Engineer: The target is the bacterial UPF0250 protein EV695_4011: MTVQDEETLIEFPCEFPVKVMGAAIPEFHSAVDKIVKTHDPEYNPDQTKQNTSKTGKYVSLTLTIHAKDKPQLDALYQDLTNHELVVWAL

The starting minibinder has 93 residues: QLRKGYRLTFEIDLVKKKNENGEEKWTLEKFKVKIEEVESESPKPRYDEDMGLYDSDNHIYYTFSIEFLKGSKKVVKEEIERIKNSILKFVSR

Predicted complex (target, then binder):
Amino acid sequence: MTVQDEETLIEFPCEFPVKVMGAAIPEFHSAVDKIVKTHDPEYNPDQTKQNTSKTGKYVSLTLTIHAKDKPQLDALYQDLTNHELVVWAL
Amino acid sequence: QLRKGYRLTFEIDLVKKKNENGEEKWTLEKFKVKIEEVESESPKPRYDEDMGLYDSDNHIYYTFSIEFLKGSKKVVKEEIERIKNSILKFVSR
């Protein structure tokens, strides 16, 4: 049995804020919801915060993720950043 | 008791430019990070705050901060690289 000595920013499990930016259109919200539910079945969209760009063209979503481990969180970030409507996931 | 950690302040500027083929592509014009050591009594291990999100036809300017109350400079550097790589993936499209 290996004792984990690695220093991390995050102790799992936790609620983790993920910031996702994309086009301010319904398709972006739908894509994010679908991707997040695949990785976090407990995801509650009511907890998501929104910040809209000055022209209204872009939106930043702050998602509350029930993160159980780093591989899950990494997979979520990869799926988000691969989507064409996503500018970035931070 | 106070916890020691880091506050990272990011300044990101994307500019849309035409390449040699006349195609418009986003480019990463600025990626600046300020790192500060902080002490806090906050119960949460990570905080983030949007400080500005501005755009025009050919610009996206975003500034925000992340504060974590745990970690080392090594782990902070890894998080900076993760964030930068997410942005670079977008502009590489």

Where does it sit?

Analyst: Across the target's strands, covering K19, M21, Y58 and V87 through L90, and reaching helical Y77 and the S53 loop. All structures and binding effects here are computed, not measured. In each contact, the binder residue comes first and its target partners follow.

Engineer: What about D50->Q + D55->E + K89->T? Loop D50 salt-bridges K19, strand D55 hydrogen-bonds to S53 and T55, and helical K89 to N82.

Analyst: The design ranks lower. E55 keeps those bonds, but Q50 disengages and T89 only rests against T81. The lost polar pairings may be responsible.

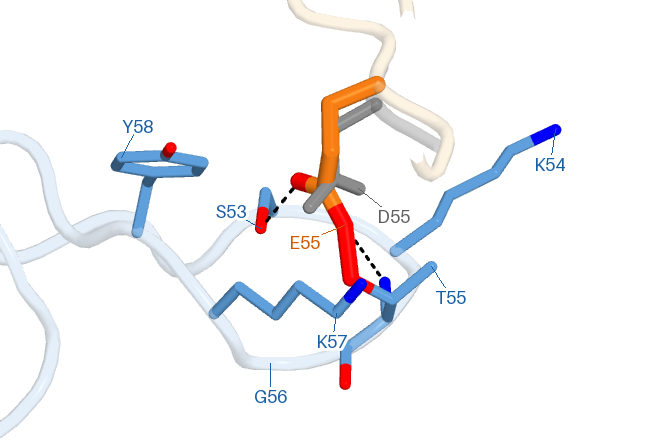
Binder D55->E near target S53, T55 and Y58, with the old side chain gray, the new orange and the target blue. These views use one predicted model apiece and draw its polar contacts as dashes; some don't hold up in repeat predictions, and the text doesn't count them.

Engineer: And Y62->H + F68->M + K89->E? Strand residue Y62 touches M21 and W88, F68 touches L9, and K89 bonds to N82.

Analyst: The modelled interface deteriorates. H62 keeps only W88, M68 lets go, and E89 touches T81. Their combined losses probably matter.

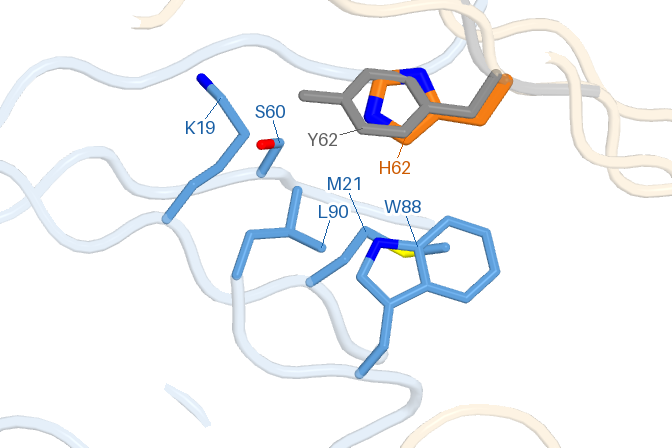
Binder Y62->H near target M21 and W88.

Engineer: S56->Y + F68->L + S86->L? Strand S56 grazes K57, F68 meets L9, and helical S86 bonds to A89's backbone.

Analyst: It ranks about level, so the start stays. Y56 finds no partner, L68 keeps L9, and L86 meets Y77 and L90, perhaps offsetting the lost bond with nonpolar packing.

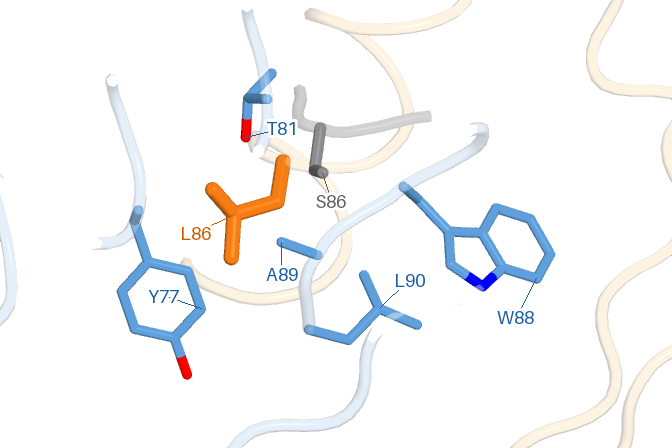
Binder S86->L near target Y77, A89 and L90.

Engineer: L14->P + Y62->M + R93->M? Strand residues L14 and Y62 touch W88; terminal R93 bonds to the backbone of T81, H83, E84 and V86.

Analyst: The prediction hardly moves, and nothing is kept. P14 and M62 still touch W88, and M62 adds K19. M93 detaches, suggesting the arginine's bonds are dispensable or compensated.

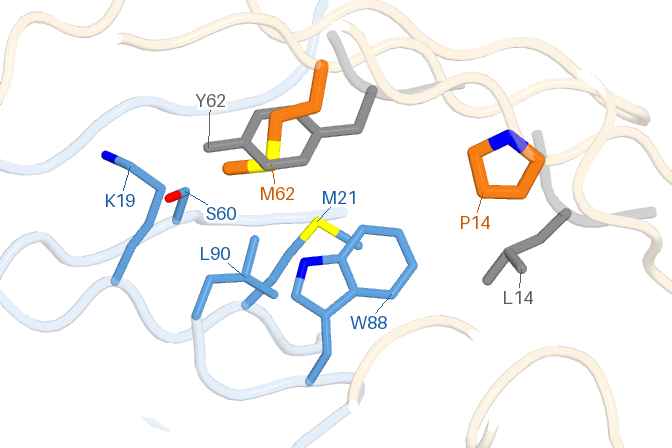
Binder Y62->M + L14->P near target K19 and W88.

Engineer: R46->F + Y62->I + K70->G? In loops, R46 touches F16 and K70 salt-bridges E11; Y62 covers M21 and W88.

Analyst: This is computed to be unfavorable. F46 adds P17, but I62 loses M21 and glycine cannot form the bridge, so the losses may outweigh the gain.

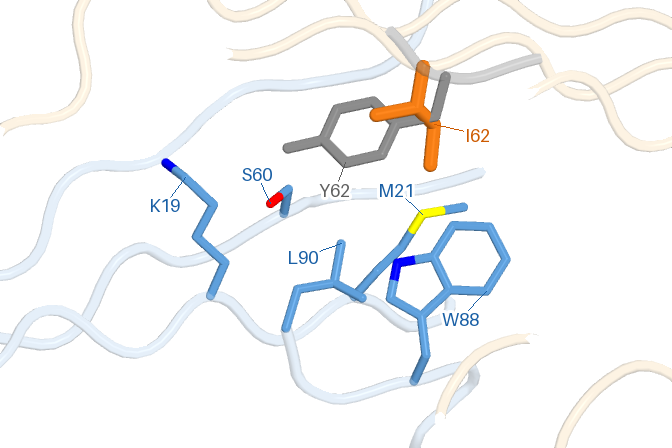
Binder Y62->I near target M21 and W88.

Engineer: D48->G + D55->V + F90->Y? Loop D48 touches K19, D55 bonds to S53 and T55, and helical F90 lies against V87.

Analyst: It ranks far lower. G48 loses contact, while Y90 keeps V87. V55 touches S53 and Y58, but its side chain cannot hydrogen-bond to the loop's hydroxyls, a likely cost.

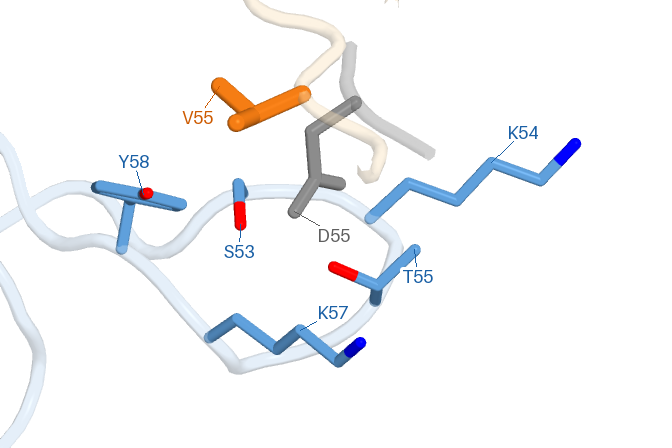
Binder D55->V near target S53, T55 and Y58.

Engineer: R46->Y + I60->L + K70->G? R46 meets F16, strand I60 meets Y58, and K70 pairs with E11.

Analyst: The prediction is roughly a tie, leaving the start in place. Y46 bonds to the backbone of L9 and I10, and L60 adds M21, possibly balancing the lost salt bridge.

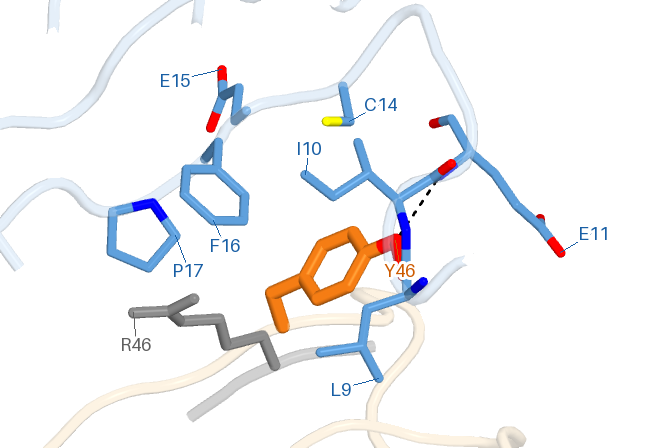
Binder R46->Y near target L9, I10 and F16.

Engineer: D50->N + Y62->H + G71->A? D50 pairs with K19, Y62 covers M21 and W88, and loop G71 skims L9.

Analyst: It comes out behind in the prediction. N50 hydrogen-bonds to K19, H62 loses M21, and A71 changes little. Reduced charge attraction and packing could both contribute.

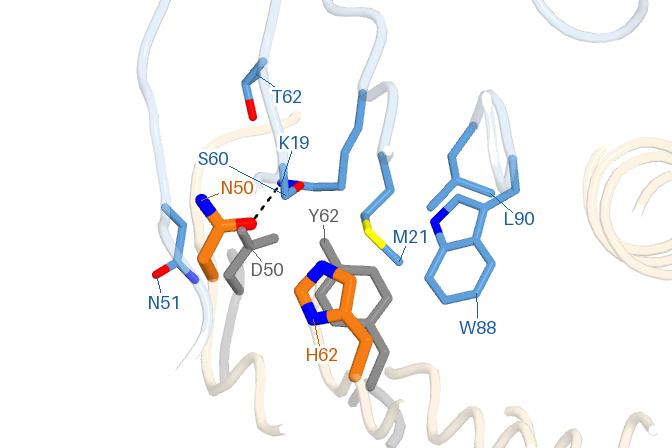
Binder Y62->H + D50->N near target K19, M21 and W88.

Engineer: D50->L + R82->M + F90->A? D50 engages K19 and N51; on the helix, R82 touches Y77 and F90 touches V87.

Analyst: These mutations are predicted to weaken binding greatly. L50 keeps only N51, while M82 and A90 scarcely reach the target. Alanine is probably too small to cover V87.

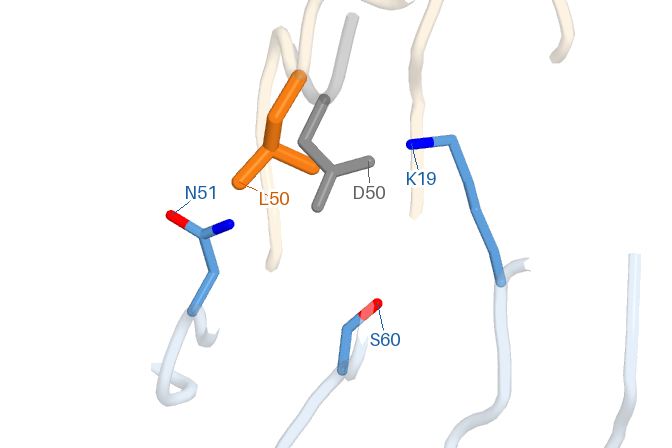
Binder D50->L near target K19 and N51.

Engineer: Y54->S + R82->Y + S86->Y? Strand Y54 rests on K54, R82 on Y77, and S86 bonds to A89.

Analyst: The modelled interface deteriorates sharply. S54 and Y82 make only glancing contact, and Y86 bonds to D74's backbone instead. Lost packing or excess bulk on the helix may explain it.

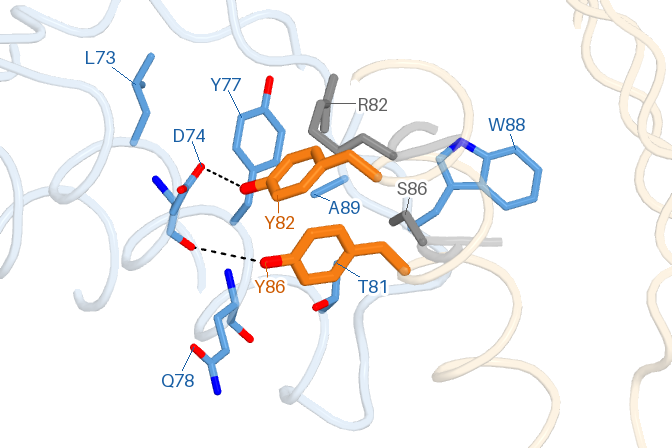
Binder S86->Y + R82->Y near target D74, Y77 and T81.

Engineer: Y47->F + Y62->Q + I83->L? Loop Y47 has no stable partner, Y62 covers M21 and W88, and helical I83 touches L90.

Analyst: It ranks higher and becomes the running best. F47 settles against P17, V18, K19, T62 and L90, Q62 hydrogen-bonds to W88, and L83 adds W88, although D50 loses its salt bridge. Without a hydroxyl, ring 47 may bury more easily, but no mutation is isolated.

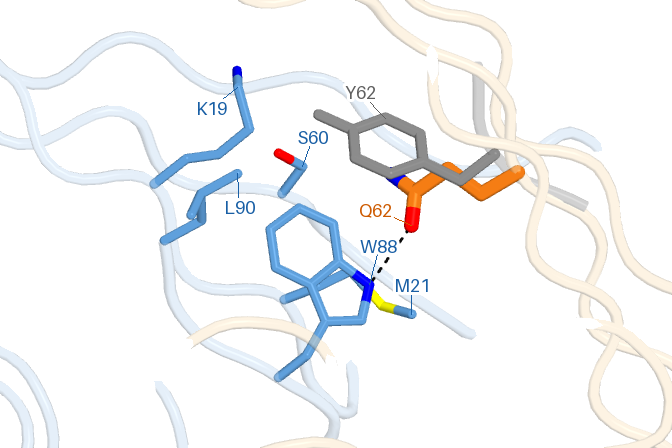
Binder Y62->Q near target M21 and W88.

Engineer: From there, K44->E + F47->Y + Q62->F? Loop K44 is free, F47 occupies the P17 patch, and Q62 bonds to W88.

Analyst: That is computed to be unfavorable. E44 grazes E15, Y47 disengages, and F62 gains M21 but cannot hydrogen-bond. This fits the idea that the patch disfavors a hydroxyl.

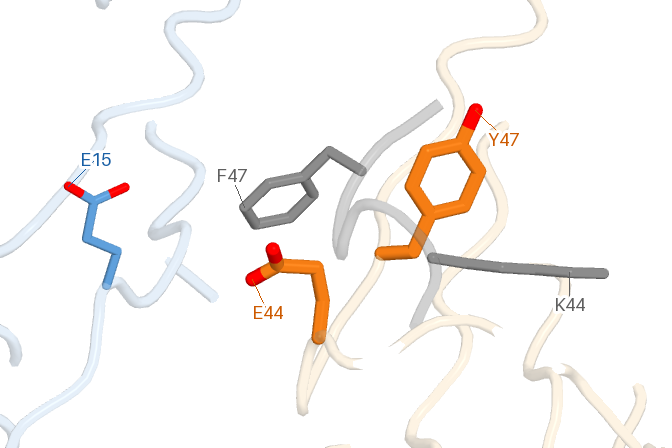
Binder F47->Y + K44->E near target E15, with the old binder overlaid on the new pose.

Engineer: E49->D + K89->S + F90->I? Loop E49 salt-bridges K49, K89 bonds to T81 and N82, and F90 covers V87.

Analyst: It falls far behind in the prediction. D49 switches to K19, S89 detaches, and I90 touches additional neighbors, including W88. Shortening 49 and 89 may sacrifice useful polar reach.

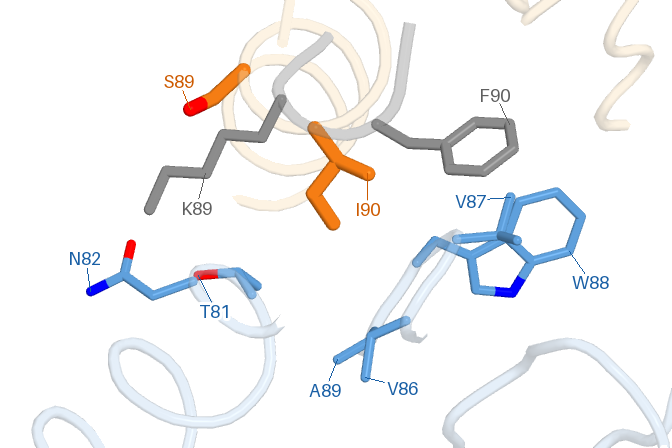
Binder F90->I + K89->S near target T81, N82 and V87.

Engineer: R46->F + Q62->I + K70->G? Here R46 bonds to P17's backbone, Q62 to W88, and K70 touches L9.

Analyst: The design ranks much lower. F46 lies against I10, F16 and P17, I62 against W88, and G70 is free. Nonpolar contact apparently fails to replace the hydrogen bonds.

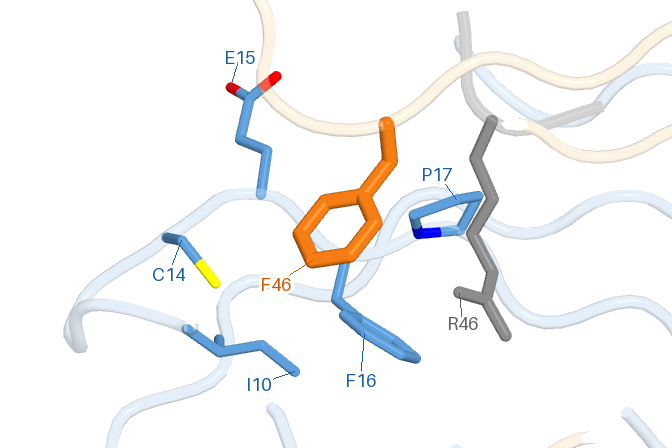
Binder R46->F near target F16 and P17, with the old binder overlaid on the new pose.

Engineer: L83->A + F90->V + R93->H? L83 touches W88 and L90, F90 touches V87, and R93 bonds to the backbone around E84.

Analyst: Binding is predicted to weaken greatly. A83 loses W88, V90 keeps V87, and H93 detaches. The pose shifts and F47 loses much of its patch, suggesting that smaller side chains seat the helix poorly.

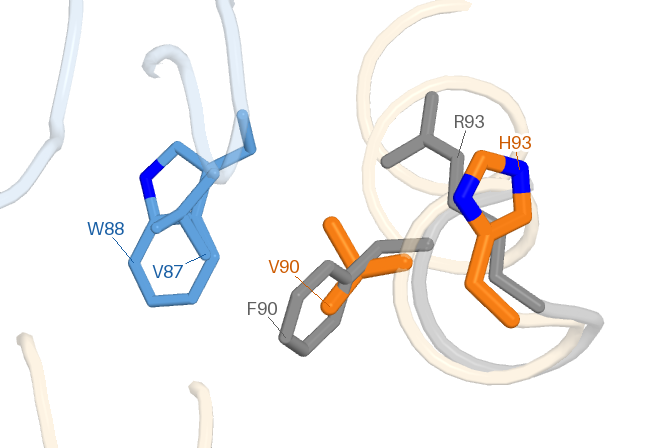
Binder R93->H + F90->V near target V87 and W88, with the old binder overlaid on the new pose.

Engineer: P45->I + M51->E + E79->H? In the loop, P45 lacks a partner and M51 grazes K19; helical E79 skims L90.

Analyst: The modelled interface improves, making this the running best. I45 covers F16 and P17, H79 meets L90, and E51 salt-bridges K19 and bonds to S60. Both charge pairing and added packing plausibly help.

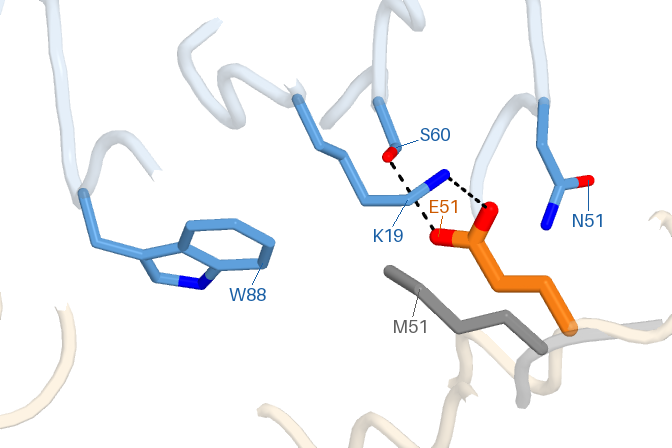
Binder M51->E near target K19, N51 and S60.

Engineer: F47->D + D55->H + K73->Y? F47 fills the P17 patch, D55 bonds to S53 and T55, and helical K73 is free.

Analyst: It ranks lower. H55 retains side-chain bonds but loses those to the loop's backbone, and neither D47 nor Y73 engages. A carboxylate probably suits that largely nonpolar patch poorly.

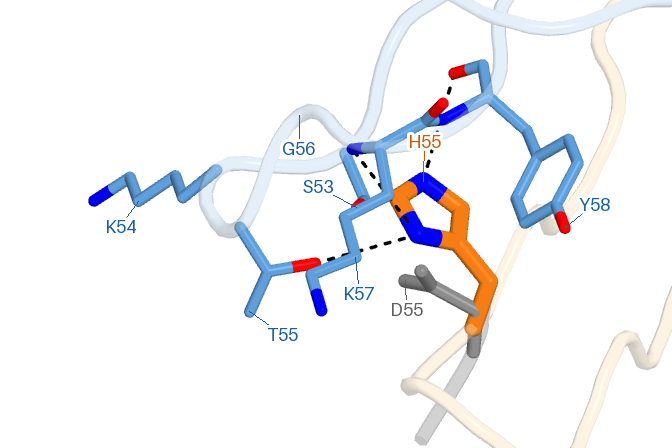
Binder D55->H near target S53, T55 and Y58.

Engineer: Q62->H + K73->L + L83->A? Q62 bonds to S60 and W88, K73 is free, and L83 touches W88 and L90.

Analyst: This comes out behind in the prediction. H62 keeps W88 and adds M21 but loses S60, L73 stays free, and A83 loses W88. The missing bond and thinner packing are plausible causes.

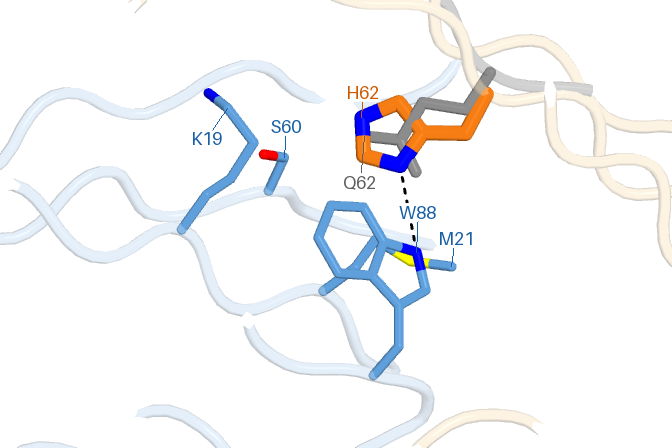
Binder Q62->H near target M21, S60 and W88.

Engineer: Which design is best overall?

Analyst: The one carrying Y47->F + Y62->Q + I83->L and P45->I + M51->E + E79->H. It ranks far above the start, with a confidently predicted interface: QLRKGYRLTFEIDLVKKKNENGEEKWTLEKFKVKIEEVESESPKIRFDEDEGLYDSDNHIYQTFSIEFLKGSKKVVKEHIERLKNSILKFVSR

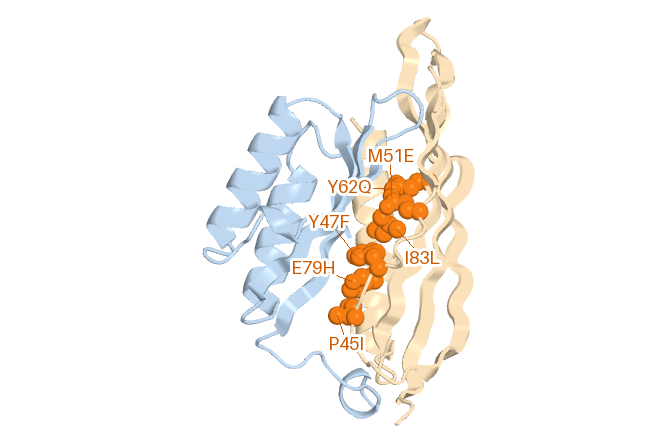
The final complex, with the target pale blue, the binder pale orange and mutated side chains as orange spheres.

Engineer: What does this target want from a binder?

Analyst: The predictions favor nonpolar cover on its strands: binder I45 over F16 and P17, F47 between P17 and L90, L83 on W88 and L90, and F90 on V87. Around that core they favor matched polar groups: E51 with K19, E49 with K49, Q62 with S60 and W88, D55 with S53 and T55, and K89 with N82.

They disfavor tyrosine or aspartate at binder position 47, replacing aspartate 55, shrinking 83, 89 or 90, and paired tyrosines at 82 and 86. Because the mutations come in groups, each preference is an inference, and extra contacts alone do not ensure a higher rank.